A nanobody against a leafhopper GSKIP domain-containing protein

The surface this nanobody covers, on a GSKIP domain-containing protein from Cicadellidae, is mostly helical. A long helix near the C-terminus presents a strip of aromatic and aliphatic side chains edged with lysines, and two other helical segments and their adjoining loops add a mixture of polar, charged and nonpolar groups.

Target sequence: MEEDQDWDAEAVAVIKDIEPHVKDIRVSSVVPASEGICLNITTLEGQDLCVLLGPSGFSLIGNVHDNVSLDKTNQVFYETPYAFLSSVSPSYVQSFGNLLIKKLNELKESNLNELNEHE

Starting nanobody: EVQLVESGGGLVQPGGSLRLSCAASGFTDDDGTMSWVRQAPGKGLEWVATIYNVYLFTDYVDSVKGRFTISRDNAKKSLYLQMNSLRAEDTAVYYCARSDLSPYMIGYRGQGTLVTVSS

Predicted structure:
Amino acid sequence: MEEDQDWDAEAVAVIKDIEPHVKDIRVSSVVPASEGICLNITTLEGQDLCVLLGPSGFSLIGNVHDNVSLDKTNQVFYETPYAFLSSVSPSYVQSFGNLLIKKLNELKESNLNELNEHE
Amino acid sequence: EVQLVESGGGLVQPGGSLRLSCAASGFTDDDGTMSWVRQAPGKGLEWVATIYNVYLFTDYVDSVKGRFTISRDNAKKSLYLQMNSLRAEDTAVYYCARSDLSPYMIGYRGQGTLVTVSS
């Protein structure tokens, strides 16, 4: 049943995950031709992108918000939003490295077992 | 139980090479991003290199580009750092770390392996 794939809920989760490492991310007005949901992203560099989140992962579909401007060249699918952003946004990579160091320092200084809430 | 165990450190002369290894256990095999970080004597943690699971995409801090190569072998659940053209400023304890950039971003790291670059 289509109800098992709640793309709106998936989009909310993805937005929460990558929001700290981009200038903006939100659901796009583009309705995909196939299963999935489209997102608008503005990278830390200021680049506007439109991406498809679907069963095969993430793929770039446009170089502006709310627009399918890219065609069937060699389409690349990314399993995670992190892999996608790392391929298109060098500042995302630096933001990731800084956050990793911050988190590792927090584990060293205090309640190491408490920082992994889901454990 | 999640564990990361680093090895391969030692004393090496400037210009020399070392290969660090990190054995990972207790993770599901579709693992997140793996990184090397280091801590020089009397200094804070510094991010060195990251390799992503998807397409084995890699990034490095500028000071090691062209000298260090990060790699992973998912069948052996191992992470490697090939360090060439070593310099005195590379002297540090090197830690293997695992992370992902989700709300559950957690820093798993081992006890470290010491690399000393000295005449």
């Amino acid at each position: 049943m289509e109800e098992d794939q709640d793309w709106d809920a998936e989009a909310v989760a993805v937005i929460k995950d990558i929001e700290p490492h981009v200038k903006d991310i939100r659901v796009s007005s583009v309705v995909p031709a196939s299963e999935g949901i489209c997102l608008n992203i503005t990278t830390l560099e200021g680049q506007d992108l439109c991406v498809l989140l679907g069963p095969s992962g993430f793929s770039l579909i446009g170089n502006v918000h709310d627009n399918v401007s890219l065609d069937k060249t060699n389409q690349v699918f990314y399993e995670t939003p992190y892999a996608f952003l790392s391929s298109v946004s060098p500042s995302y990579v630096q933001s990731f490295g800084n956050l990793l160091i911050k988190k590792l320092n927090e584990l060293k200084e205090s309640n190491l077992n408490e920082l992994n809430e889901h454990e | 139980e999640v564990q990361l165990v680093e090895s391969g450190g030692g004393l090496v002369q400037p210009g020399g090479s070392l290969r660090l290894s990190c054995a990972a256990s207790g993770f599901t095999d579709d693992d997140g991003t793996m990184s090397w970080v280091r801590q020089a004597p009397g200094k804070g943690l510094e991010w060195v290199a990251t390799i992503y699971n998807v397409y084995l995409f890699t990034d490095y801090v500028d000071s090691v580009k062209g000298r260090f190569t990060i790699s992973r072998d998912n069948a052996k659940k191992s992470l490697y750092l090939q360090m060439n053209s070593l310099r005195a400023e590379d002297t540090a304890v090197y830690y293997c770390a695992r992370s992902d950039l989700s709300p559950y971003m957690i820093g798993y790291r081992g006890q470290g392996t010491l690399v000393t670059v000295s005449s």

The target's strip runs through V93, F96, L99, L100, I101 and L104, while T80, Y82, A83 and S86 form one further patch and K16, D17 and P20 another. Numbering is sequential along each chain and follows no antibody scheme. All the structures and binding outcomes here are computed, and none is measured. Each variant is made from the template, meaning the best design so far, beginning with a starting nanobody that cannot be placed reliably on the target.

The first variant is T50F+Y108L, in CDR2 and CDR3, and predicted affinity decreases. Neither it nor the template has a dependable binding mode, so contacts cannot tell us why. Both mutations are dropped.

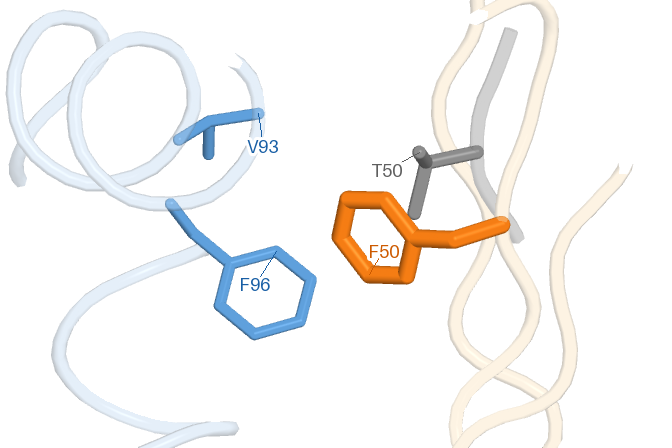
T50F near target V93 and F96, with the old side chain in gray, the new one in orange and target residues in blue. Only one of the repeated predictions is pictured each time, with dashes for its possible hydrogen bonds; the description keeps to bonds found in a majority of the models.

F57H, in CDR2, increases predicted affinity and becomes the template. The nanobody now settles into a defined position, with its H57 just grazing target A83. Histidine keeps a flat ring but is smaller and more polar than phenylalanine, which may suit this partly polar patch, though so light a contact is a thin explanation.

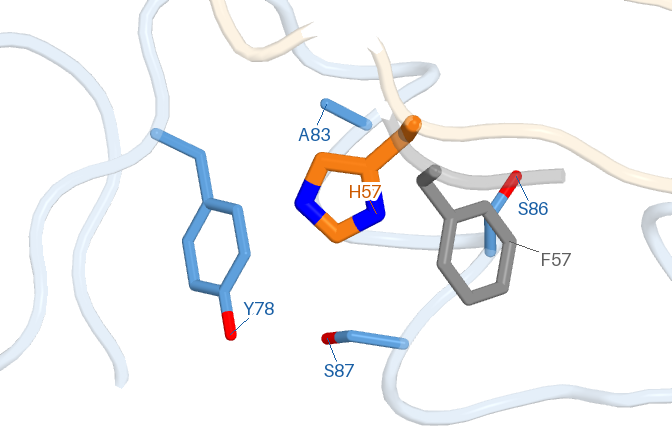
F57H with target Y78, A83, S86 and S87.

T33H, in CDR1, leaves predicted affinity about where it was. The threonine has no consistent partner, whereas the histidine lies against target Y82 and F96, and binder H57 closes onto target A83. However, binder Y52 loses its hydrogen bond to target S86. The gains and the loss may cancel, and the template stays.

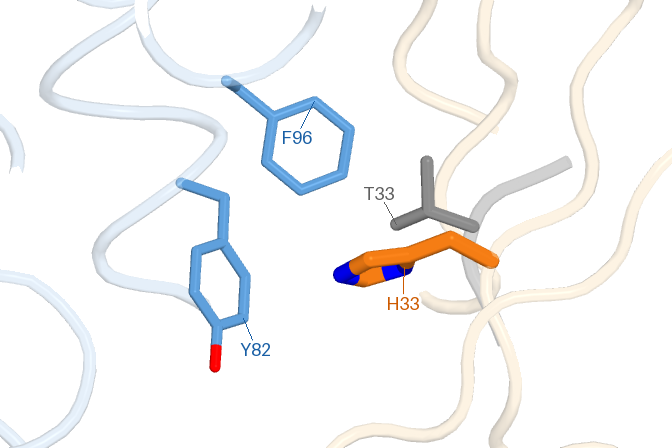
T33H with target Y82 and F96.

With D59M, in CDR2, predicted affinity is essentially unchanged. The aspartate hydrogen-bonds to target S86 and rests against V93. Methionine gives up that bond, keeps V93 and reaches target F96, while the bond from binder Y52 to S86 also goes. This looks like an even trade of polar for hydrophobic contact, and it is not kept.

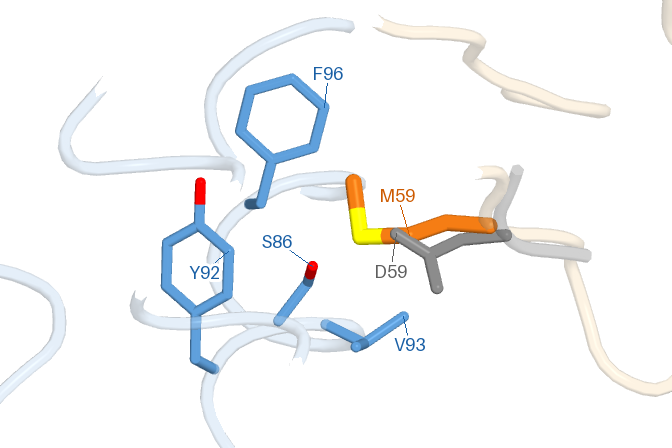
D59M among target S86, Y92, V93 and F96.

S35L, in CDR1, is expected to hurt binding. The serine sits just within reach of target L100, so leucine might seem a natural partner, but the variant has no reliable placement. There may be too little room for a branched side chain here, and serine stays.

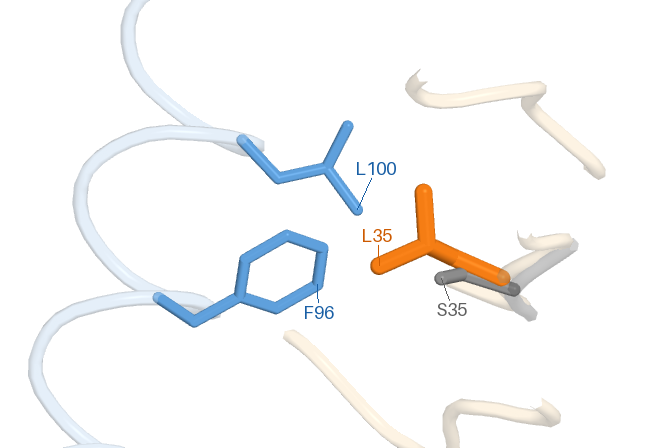
S35L, laid onto the earlier design's pose, with target F96 and L100.

With T50I+Y108H, predicted affinity decreases and the template stays. In the template, binder T50 lies against target F96 and binder Y108 brushes target L104, whereas the variant's binding mode is uncertain. Both larger hydrophobic replacements for T50 have fared poorly, but each came with a change at binder position 108, so neither position can be blamed alone.

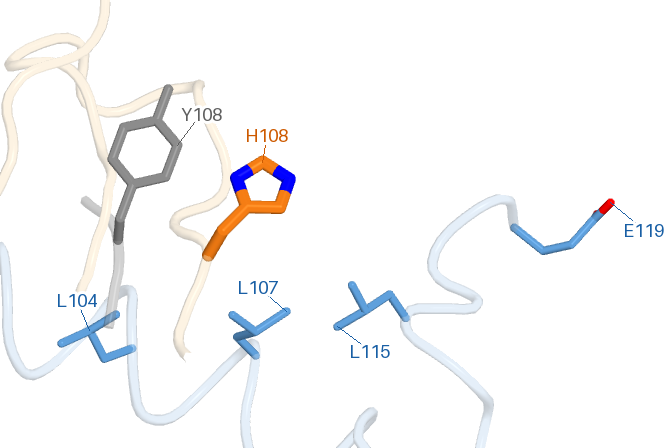
Y108H with target L104, L107, L115 and E119.

L101V, in CDR3, makes little difference to predicted affinity and is set aside. The leucine packs against target Y82, which the shorter valine only skims. That contact therefore seems to contribute little on balance.

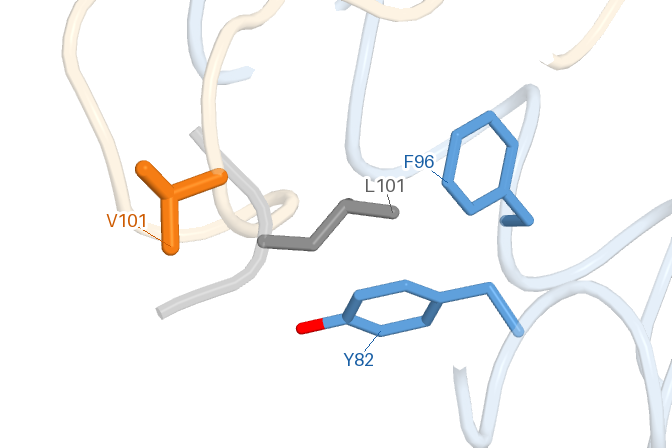
L101V beside target Y82 and F96.

Y108W, also in CDR3, is predicted to be neutral. Like the tyrosine, the tryptophan makes only glancing contact with target L104, so the larger ring finds no extra packing. The nanobody shifts and its Y52 loses the hydrogen bond to target S86. The template is retained.

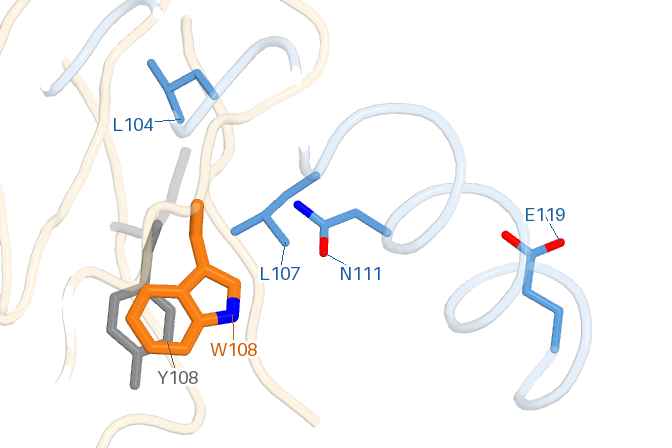
Y108W with target L104, L107, N111 and E119.

D59K+P103L, spanning CDR2 and CDR3, lowers predicted affinity. The template's D59 engages target S86 and V93, and its P103 lightly touches target A13 and D17, but the variant cannot be positioned with confidence. Either reversing the charge or freeing the loop from proline's constraint could be responsible, and neither is kept.

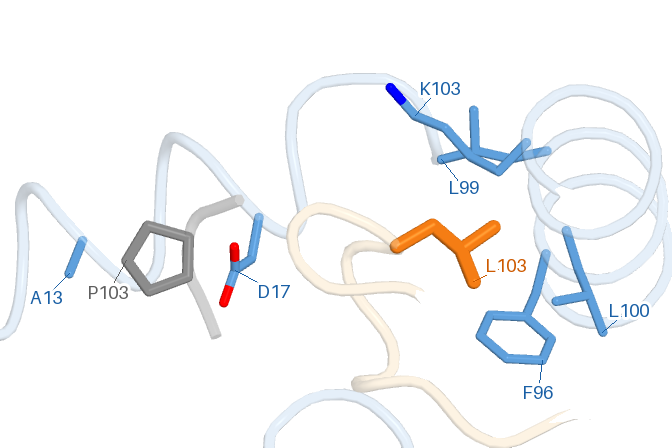
P103L, laid onto the earlier design's pose, with target A13, D17, F96, L99, L100 and K103.

Y104K, in CDR3, has no appreciable effect on predicted affinity. The tyrosine grazes target D17, yet the lysine finds no steady partner despite its complementary charge. The nanobody moves: its Y52 switches its hydrogen bond from target S86 to Y92, its Y55 and H57 meet target T80 and A83, and its V54 leaves target E79. The rearrangement brings no net gain and is not carried forward.

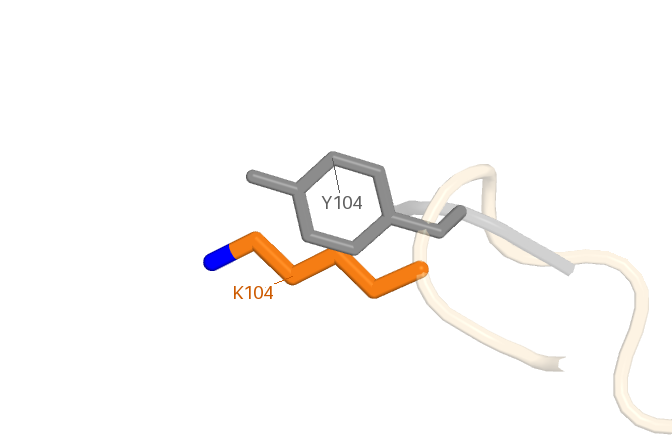
Y104K, with the old binder laid onto the new pose and no target residue close enough to draw.

V54D+Y104M raises predicted affinity, and both mutations enter the template. In CDR2, the valine's contact with target E79 gives way to an aspartate against target T80, plausibly a better match for a polar edge. In CDR3, methionine lies against target K103, whose long aliphatic stem can accept nonpolar packing. Binder H57 and S102 also gain packing on target A83 and D17, respectively, while binder Y52 loses its bond to target S86. We cannot divide the credit between the two mutations.

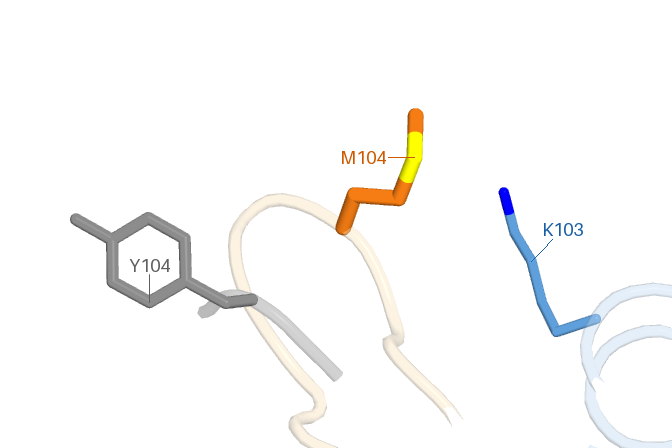
Y104M beside target K103.

S99W, in CDR3, sharply decreases predicted affinity. The serine just reaches target L100, and with tryptophan there is no longer a well-defined complex. As with binder S35, a small residue near this leucine probably occupies a space that cannot take much bulk, so serine remains.

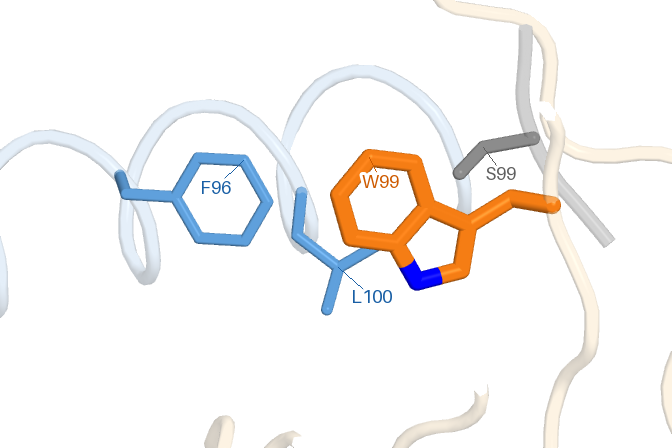
S99W with target F96 and L100.

D59H+M105L is expected to hurt binding and is rejected. The histidine preserves the hydrogen bond to target S86 and the contact with V93, and adds packing on S86. Neither methionine nor leucine at CDR3 position 105 touches the target consistently. Binder L101 does come away from target F96, but the contacts give no clear account of the decrease or of which mutation causes it.

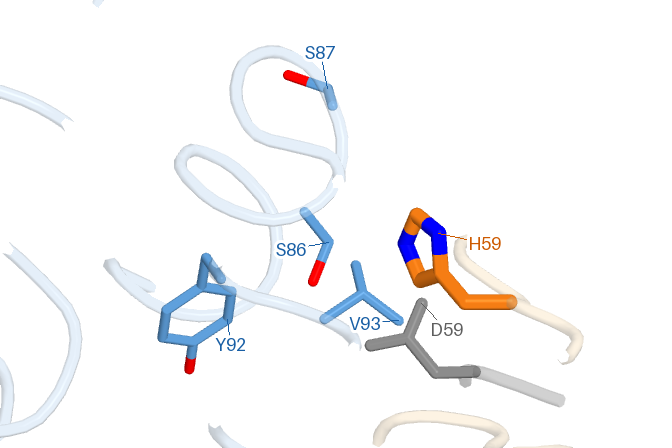
D59H with target S86, S87, Y92 and V93.

For T33Y+H57V, predicted affinity falls steeply. The template's T33 skims target F96 and its H57 rests on target A83, whereas the variant has no trustworthy placement. Removing the histidine that first gave a defined binding mode is a reasonable suspect, although tyrosine could also be too large at binder position 33. The template stands.

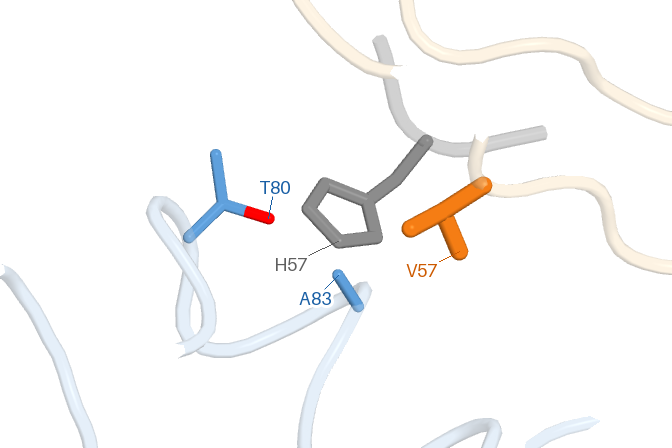
H57V with target T80 and A83.

D59E+L101W decreases predicted affinity, and both mutations are discarded. The template's D59 bonds to target S86 and its L101 lies against target Y82 and F96, but the variant's position on the target is uncertain. Glutamate keeps the charge yet may be too long for the same hydrogen bond, and tryptophan may crowd the two target rings. This variant cannot separate those possibilities.

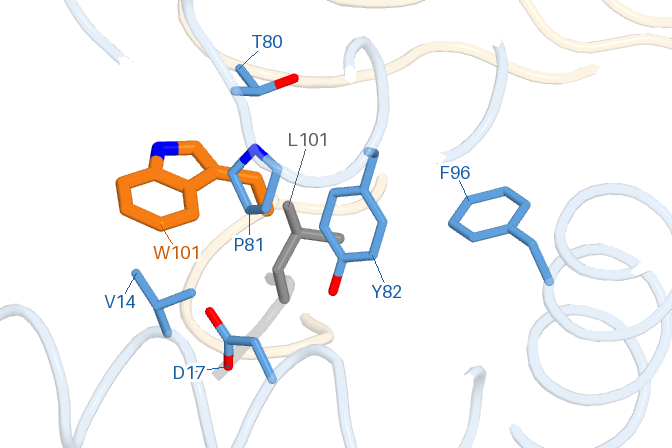
L101W with target V14, D17, T80, P81, Y82 and F96.

T33H alone, now on the template carrying V54D+Y104M, increases predicted affinity and is kept. The threonine's light touch on target F96 becomes ring packing against both Y82 and F96. Binder M105 replaces binder L101 against F96, and binder R109 loses contact with target L104. The same mutation was neutral earlier, so its value depends on the background. One possibility is that it then cost binder Y52 its bond to target S86, which this template has already given up.

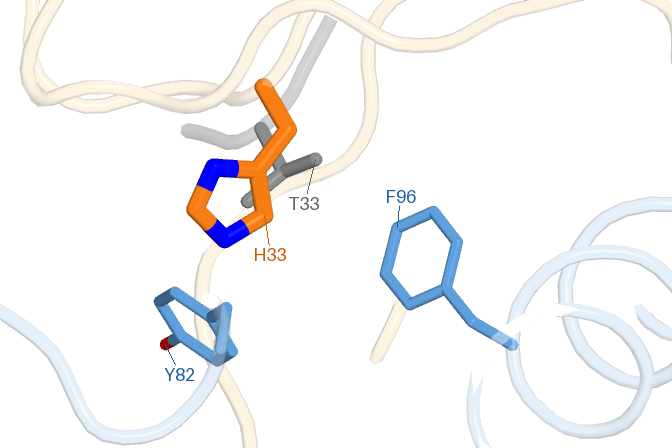
T33H beside target Y82 and F96.

L101G is expected to help binding and joins the template. The leucine by now only skims target Y82, and the glycine lightly touches target D17 instead. The nanobody shifts, so that its H57 packs against target Y82 and hydrogen-bonds to S86, and its S102 reaches target K16. Binder M105 meanwhile leaves target F96, L99 and L100. Since valine was neutral here in an earlier template, the benefit may come from removing the side chain altogether, or from glycine's backbone freedom letting CDR3 settle differently.

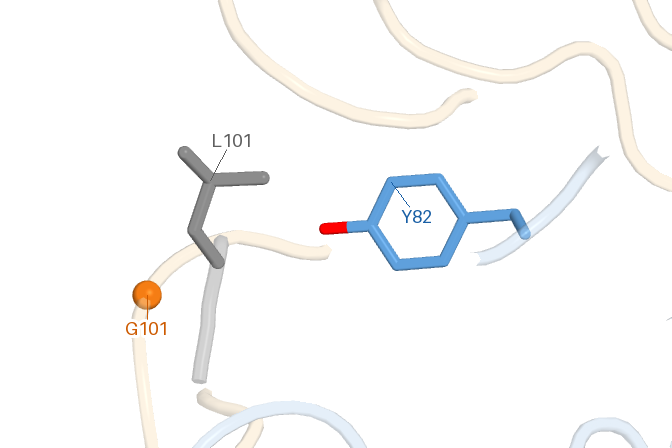
L101G with target Y82.

I106K, in CDR3, causes a large decrease in predicted affinity. The isoleucine nestles among target L100, K103 and L104, while the lysine keeps no consistent contact. The nanobody moves, its M104 leaving target F96 and L99 and its S102 leaving target K16, although its M105 picks up L99. A positive charge is probably a poor fit among leucines and next to another lysine, and isoleucine stays.

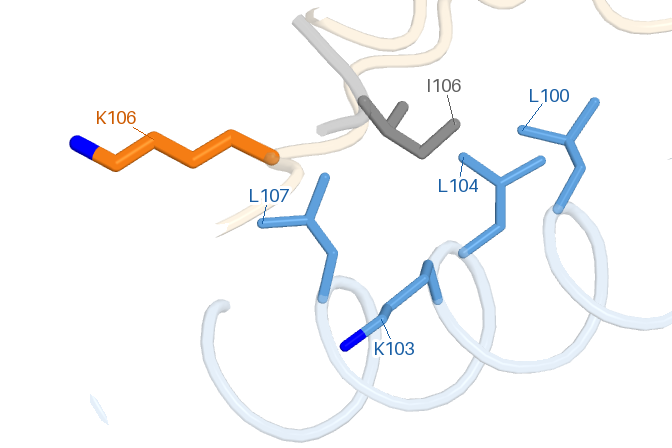
I106K with target L100, K103, L104 and L107.

With G107L, at the next position in CDR3, predicted affinity increases and the mutation is kept. The glycine has no steady partner, whereas the leucine lies against target K103 and L104, apparently extending the nonpolar packing along the helix. Binder I106 gives up its own contact with K103, and binder P103 gains one with target P20.

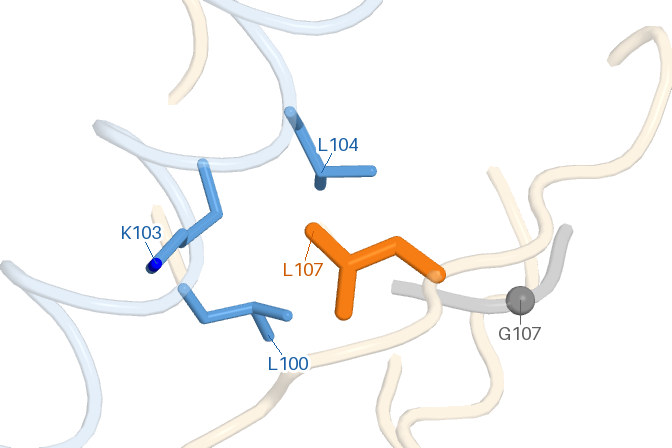
G107L with target L100, K103 and L104.

That variant is the best design overall. It carries T33H+V54D+F57H+L101G+Y104M+G107L, has a confidently modelled interface, and is predicted to bind far better than the starting nanobody.

Final nanobody: EVQLVESGGGLVQPGGSLRLSCAASGFTDDDGHMSWVRQAPGKGLEWVATIYNDYLHTDYVDSVKGRFTISRDNAKKSLYLQMNSLRAEDTAVYYCARSDGSPMMILYRGQGTLVTVSS

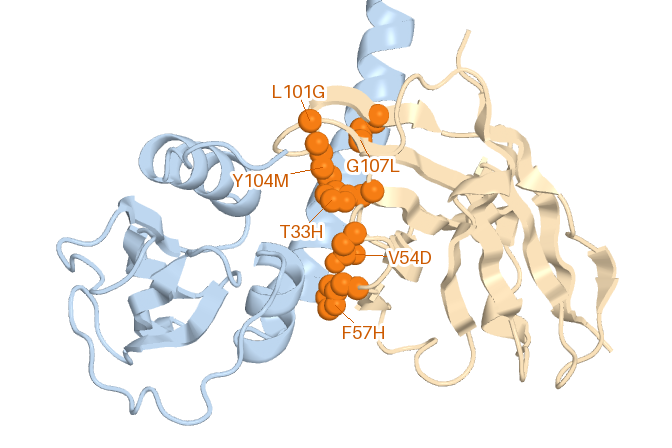
The whole final complex, with the target in pale blue, the binder in pale orange and the side chains that differ from the start as orange spheres.

The predictions favor a binder that covers the target's long helix with nonpolar side chains. In CDR3, M104 lies on target F96, L99 and L100, and binder L107 on target K103 and L104. The framework shares the work, with its V37, L45 and W47 all meeting target I101. The target's Y82 and F96 suit ring-bearing partners, here binder H33 and Y52, with binder T50 also against F96.

Around that core, the predictions favor polar groups: binder H57 and D59 hydrogen-bond to target S86, binder S102 bonds to target D17, and binder D54 rests on target T80. Small residues matter too, with serine preferred to the bulkier replacements tried at binder positions 35 and 99, and glycine to leucine at 101. The clearest things to avoid are added bulk at those two serines, beside target L100, and a lysine at binder position 106, facing the hydrophobic strip.